The target is the oxygen-insensitive NADPH nitroreductase from Burkholderiaceae.

Target sequence: MNEIDIYVALPQGLYCYDTAHHRLIRKRASDMRNLTGYQDFVGLAPLDLIFVANYGRMTGLVPQQRGVFAAVSAGAIAQNVYLYCASAGLGTVVRGWLNHRALAEAMSLNEDEVPLLAQTVGFPLVAVTQ

Starting minibinder sequence: SSFADSPEGQALRTQFAQAQLYHAVLDLAMEEFIEYYEELAEEGEGEERENAERRAEQIKANLAREQRAFQGRVERYNEAMNS

None of these binders was made or tested, so every structure and binding effect below is a prediction.

What does A29W do to the binder's first helix, where Ala29 rests against the target's Val8? The calculation strongly disfavors it. No reliable binding pose emerges, probably because an indole ring cannot fit where a methyl group meets the target's strand.

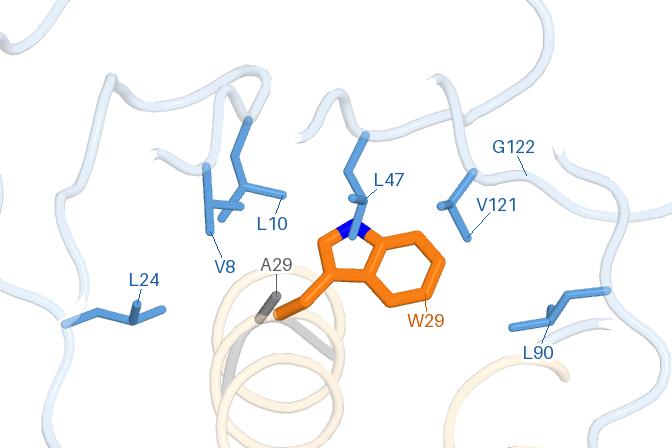
A29W overlaid on the parent pose near target Val8, Leu10 and Leu47, with the old side chain gray, the new one orange and target residues blue. Here and below, any dashes link polar atoms that lie close in one sampled model; some don't hold up in repeat predictions, and the text doesn't count them.

How does F33V fare, given that the binder's Phe33, also in the first helix, touches target Leu10, Pro11, Ala45, Pro46 and Leu47? It is predicted to improve binding greatly and becomes the parent sequence. Val33 keeps only Pro46, but binder Ala29 now reaches Leu47, and binder Tyr37 reaches Pro46 and Phe123. Removing the ring may let the helix settle more comfortably.

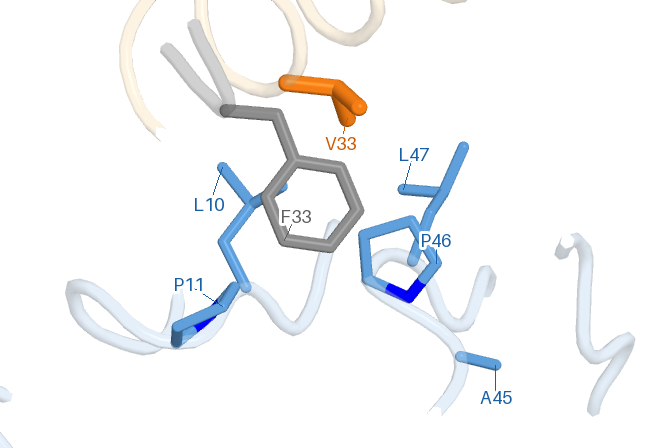
F33V beside target Leu10, Pro11, Pro46 and Leu47.

What follows from V25D+M30I+Q58F? Binder Val25 lies against target Ile6 and Tyr17, Met30 grazes a patch including Leu47 and Tyr84, and Gln58, in the second helix, touches Phe123 and hydrogen-bonds to the Ala88 backbone. The variant is predicted to impair binding severely. Asp25 gives up Ile6, Ile30 meets Tyr84, and Phe58 trades the hydrogen bond for contacts around Pro124. A charge on a hydrophobic surface is a plausible cost, though no mutation is isolated.

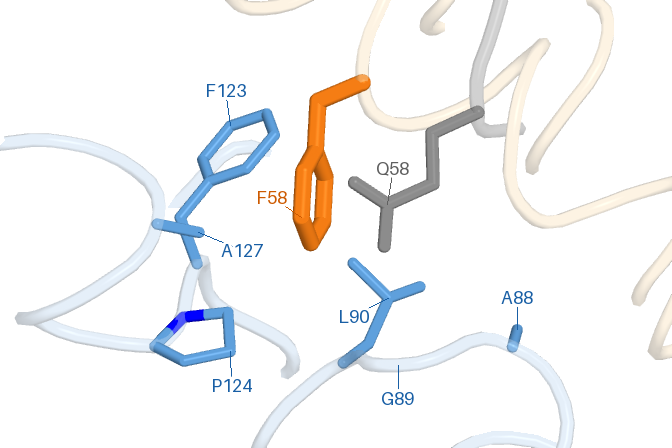
Q58F near target Ala88, Phe123 and Pro124.

And L28Y+N62Q? The binder's Leu28 sits against target Tyr17, His22, Arg23 and Leu24, while its Asn62, in the second helix, hydrogen-bonds to the Ala88 backbone. This pair is heavily disfavored, and the binder finds no dependable placement. Both replacements are larger, so either might crowd its site.

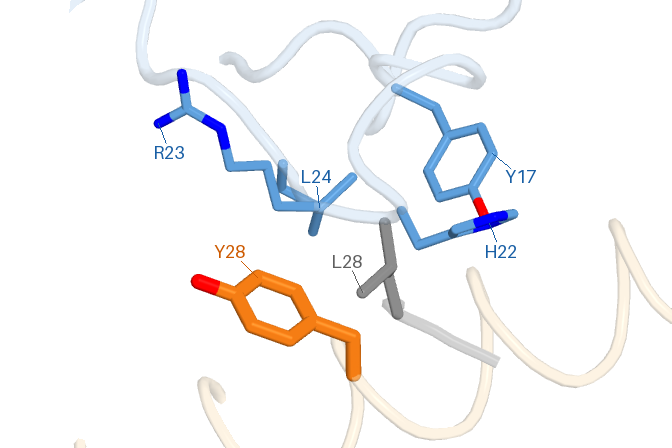
L28Y with target Tyr17, His22, Arg23 and Leu24.

What happens with Q18D, at a first-helix glutamine that touches the target's Met1? Predicted binding is much impaired. Asp18 only brushes target Asn80, and binder Val33 and Gln58 lose their links to Pro46 and Ala88. In this setting, the carboxylate may lack a good polar partner.

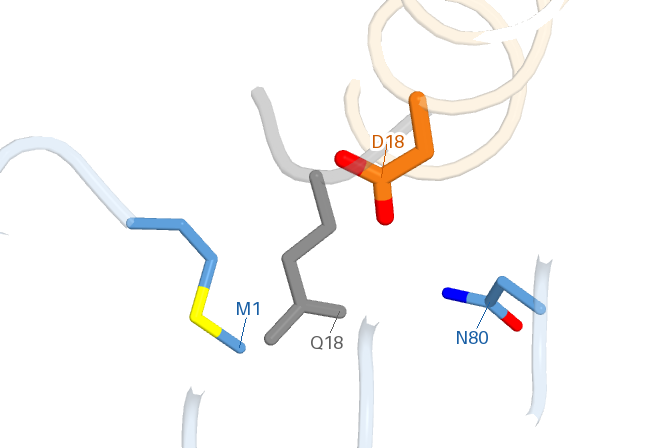
Q18D near target Met1 and Asn80.

How does N62K alone compare, replacing the binder asparagine bonded to the target's Ala88 backbone? The calculation disfavors it by a wide margin. Lys62 bonds to the Gly89 backbone and touches Leu90 and Phe123, while binder Leu21, Ala24 and Ala29 lose contacts. The longer side chain may gain its partners by unseating the first helix.

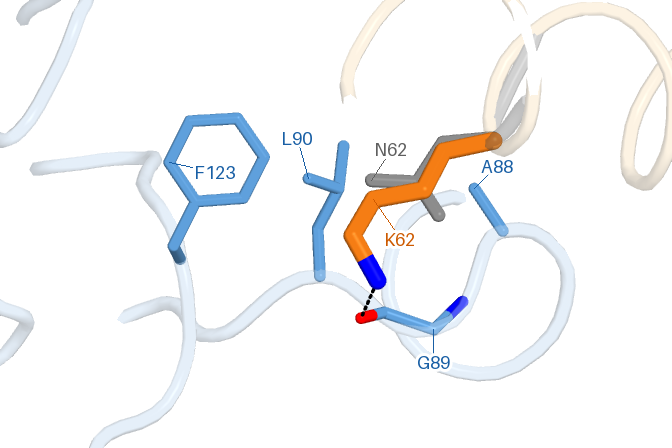
N62K near target Ala88, Gly89, Leu90 and Phe123, with the old binder overlaid on the new pose.

What about V25T+Q58H, which alters the binder valine on target Ile6 and Tyr17 and the glutamine bonded to the Ala88 backbone? Predicted binding is essentially unchanged, and the parent sequence stays. Thr25 retains both partners, while His58 keeps the hydrogen bond and adds Gly89. Threonine's valine-like shape and histidine's polar ring probably preserve the original roles.

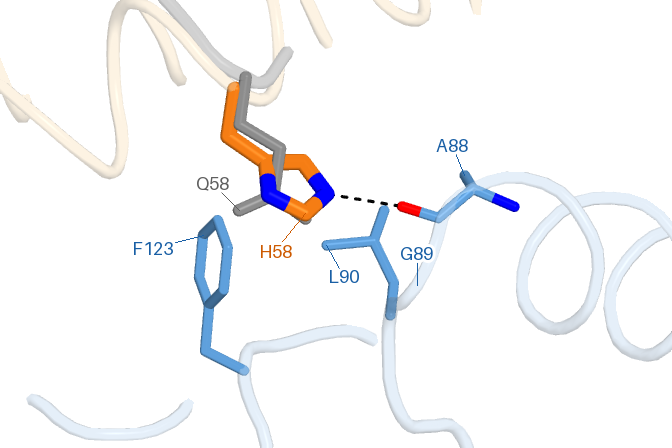
Q58H beside target Ala88, Gly89 and Phe123.

What is the effect of L28M, where the binder's leucine meets target Tyr17 and the stretch from His22 to Leu24? It is predicted to impair binding. Met28 touches the same residues, but binder Gln18, Leu21 and Ala24 lose contacts, suggesting that the longer side chain nudges the helix.

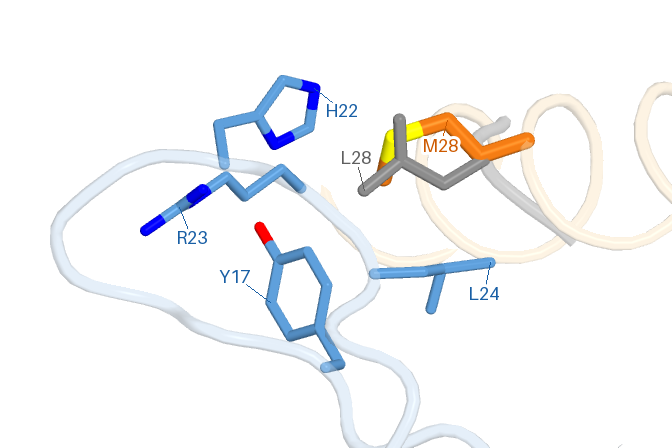
L28M against target Tyr17, His22, Arg23 and Leu24.

Where does E32D+L63Y lead? In the binder's first helix, Glu32 touches target Leu10 and makes a backbone hydrogen bond with Gln12; in the second, Leu63 skims Tyr84. The variant is strongly disfavored. Asp32 keeps Leu10 but loses the bond, and Tyr63 finds no lasting partner. The missing bond may matter, but either mutation could be responsible.

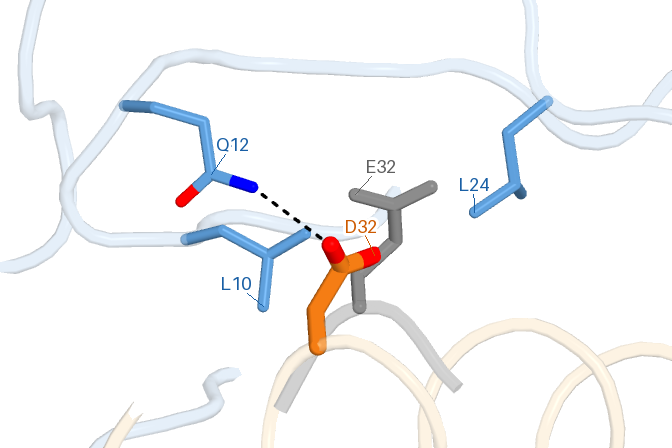
E32D near target Leu10, Gln12 and Leu24.

How does E32I fare at that same binder glutamate, next to target Leu10 and Gln12? It is predicted to impair binding sharply. Ile32 keeps both interactions and adds Tyr15 and Leu24, yet binder Ala29, Tyr37 and Gln58 lose contacts. A branched hydrophobic side chain may improve local packing at the expense of the overall fit.

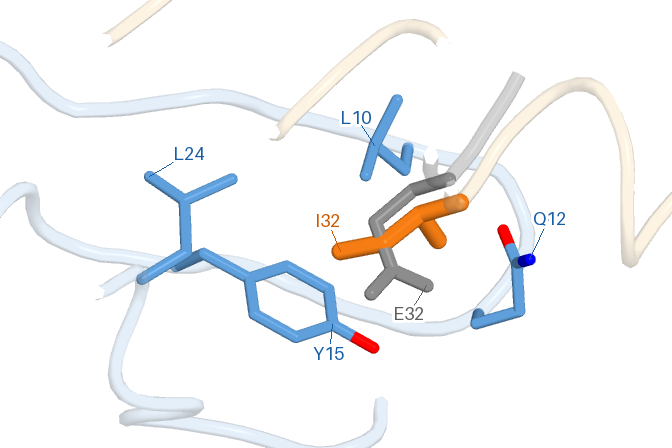
E32I among target Leu10, Gln12, Tyr15 and Leu24.

What comes of Y22W+M30K+Q58F? Binder Tyr22, in the first helix, touches target Asn80, Met30 lies loosely near Leu47, and Gln58 bonds to the Ala88 backbone. The calculation disfavors the combination. The pose shifts, with Trp22 entering a hydrophobic patch that includes Leu49, Val81 and Tyr84, and Lys30 and Phe58 both meeting Phe123. Losing the Ala88 bond and some first-helix contacts may outweigh the new packing.

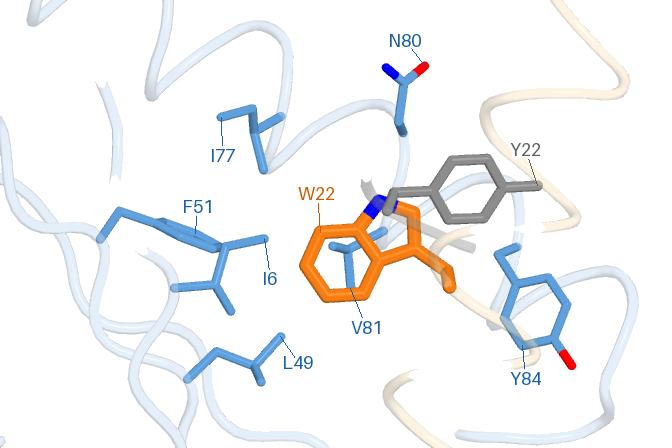
Y22W among target Ile6, Leu49, Ile77, Val81 and Tyr84.

And Q18F+L21A+A24Q, all in the first helix? Binder Gln18 touches target Met1, Leu21 spans Met1, Ile6, Tyr17 and Ile77, and Ala24 meets Tyr17. A large impairment of binding is predicted. Phe18 adds Ala76 and Ile77, and Gln24 hydrogen-bonds to Tyr17 and His22, but Ala21 has no persistent contact. The lost leucine packing is a likely contributor.

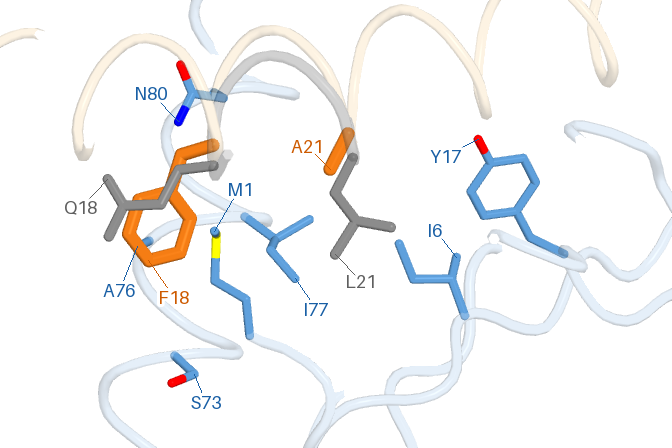
L21A and Q18F near target Met1, Ile6, Tyr17 and Ile77.

What does Q18D+Y22F+R73Y do, when binder Gln18 touches target Met1, Tyr22 touches Asn80, and second-helix Arg73 has no regular partner? It is favored by the calculation and becomes the parent sequence. In a shifted pose, Phe22 nestles among Leu49, Val81, Tyr84, Cys85 and Val121, Tyr73 meets Tyr84, and Asp18 hydrogen-bonds to Asn80. Dropping the hydroxyl may ease burial of the ring at 22. Since Q18D alone was disfavored, its effect evidently depends on the accompanying mutations.

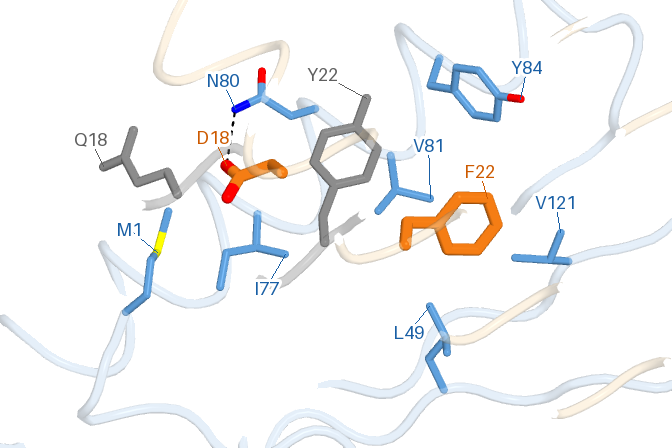
Y22F and Q18D with target Leu49, Asn80, Val81 and Tyr84.

How does Q15H+F22A+R65Q compare? Binder Gln15 touches target Asn80 and Leu83, Phe22 fills the hydrophobic patch, and second-helix Arg65 grazes the loop around Phe123. The variant is predicted to impair binding. The pose moves, His15 hardly reaches Asn80, Ala22 touches just Asn80 and Val81, and binder Asp18 loses its hydrogen bond. Gln65 bonds to the Ser87 backbone, which probably cannot make up for the vacated patch.

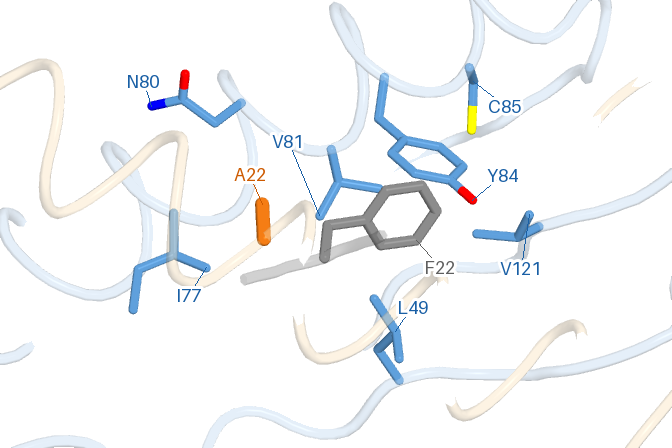
F22A near target Leu49, Val81, Tyr84 and Val121.

What about L28F, with the binder's leucine still against target Tyr17, His22, Arg23 and Leu24? The calculation strongly disfavors it. Phe28 loses Tyr17, binder Val25 loses Ile6, and binder Phe70 loses a backbone hydrogen bond with Tyr84. The site seems to accommodate larger side chains poorly.

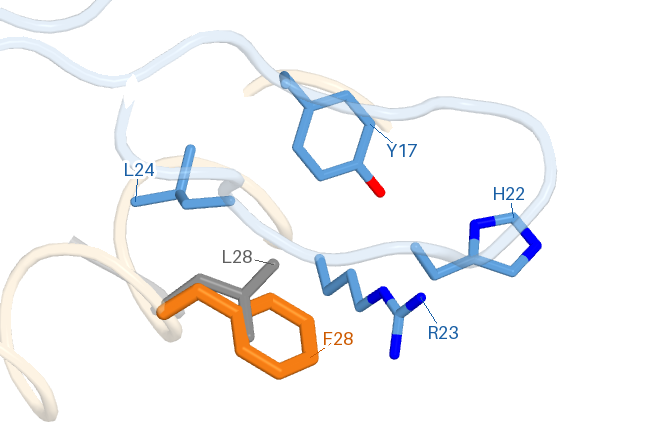
L28F beside target Tyr17, His22, Arg23 and Leu24.

What results from L21A+A29L+N62F? Here binder Leu21 covers target Ile6 and Tyr17, Ala29 touches Leu10, and Asn62 touches Phe123. Binding is predicted to be greatly impaired. The binder adopts a different pose, with Ala21 scarcely reaching Tyr17, Leu29 against Val8, Leu47 and Leu49, and Phe62 against Tyr84, Ser87 and Ala88. Each mutation resembles one in an earlier disfavored variant, so all may contribute.

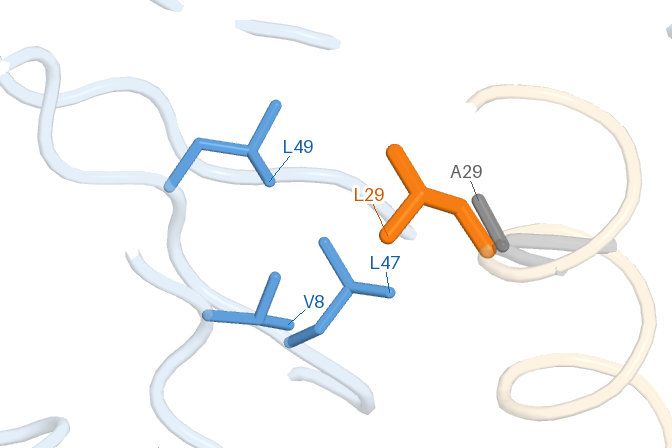
A29L near target Val8, Leu47 and Leu49, with the old binder overlaid on the new pose.

How does L26A+I59T fare, given that the binder's first-helix Leu26 only brushes target Leu47 and Leu90, and its second-helix Ile59 only brushes Leu44? It is predicted to improve binding and becomes the parent sequence. Ala26 and Thr59 remain marginal contacts, but binder Phe22 gains Leu47, Ala29 moves from Leu10 to Val8, and Tyr37 gains Pro11. Trimming bulk may help these other residues seat, though the contacts offer no clear explanation.

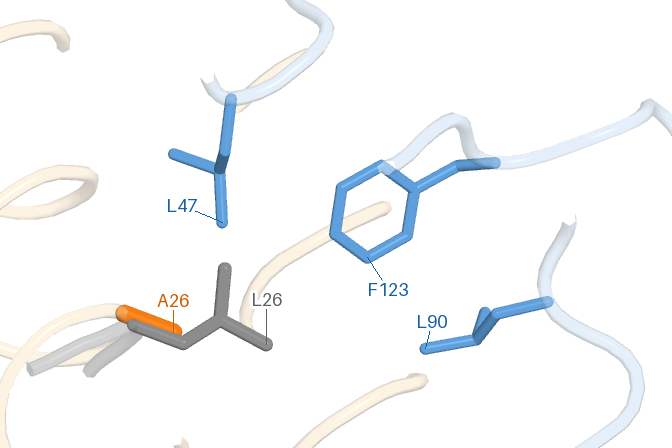
L26A near target Leu47, Leu90 and Phe123.

What happens with L28A, at the binder leucine touching target Tyr17, His22, Arg23 and Leu24? The calculation is about neutral, so the parent sequence is kept. Ala28 touches only Leu24, suggesting that the leucine's other contacts add little and that excess size matters more here.

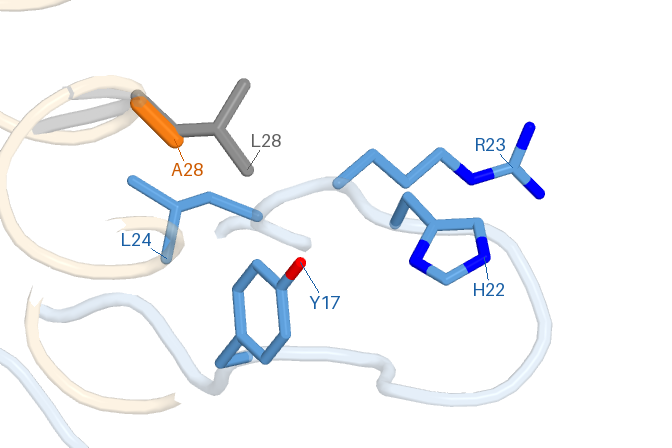
L28A with target Tyr17, His22, Arg23 and Leu24.

The best design carries Q18D+Y22F+L26A+F33V+I59T+R73Y. It is strongly favored over the starting sequence, with a confidently modelled interface.

Final sequence: SSFADSPEGQALRTQFADAQLFHAVADLAMEEVIEYYEELAEEGEGEERENAERRAEQTKANLAREQRAFQGYVERYNEAMNS

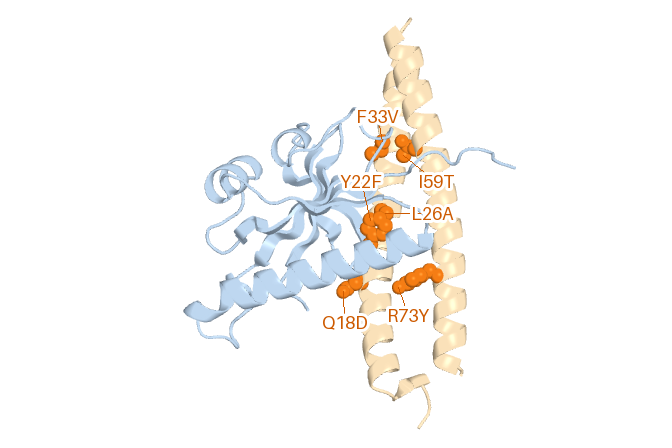
The final complex, with the target pale blue, the binder pale orange and the side chains that differ from the start as orange spheres.

The predictions favor a first helix that lies close against the target's hydrophobic strands. Binder Leu21 and Val25 cover target Ile6 and Tyr17, with threonine tolerated at 25 alongside Q58H. Binder Phe22 occupies the patch of target Leu47, Leu49, Val81, Tyr84 and Val121, and Tyr73 meets Tyr84 from the second helix, although these two arrived together and cannot be credited separately. Compact side chains suit the rest: alanine at 26 and 29, leucine or alanine at 28, and valine at 33, beside target Leu10 and Pro11.

Polar residues complete the modelled interface. Binder Asp18 bonds to target Asn80, but is favored only in combination. Binder Glu32 and Asn62 are best retained, near target Gln12 and Phe123 respectively, while Arg55 pairs with target Asp40 and Glu66 bonds to Tyr84. The calculations argue against added bulk at 28, 29 or 62 and, less directly, against alanine at 21 or 22, a charge at 25 or phenylalanine at 58. Throughout, the fit of the whole helix appears to count for more than extra contacts at any single position.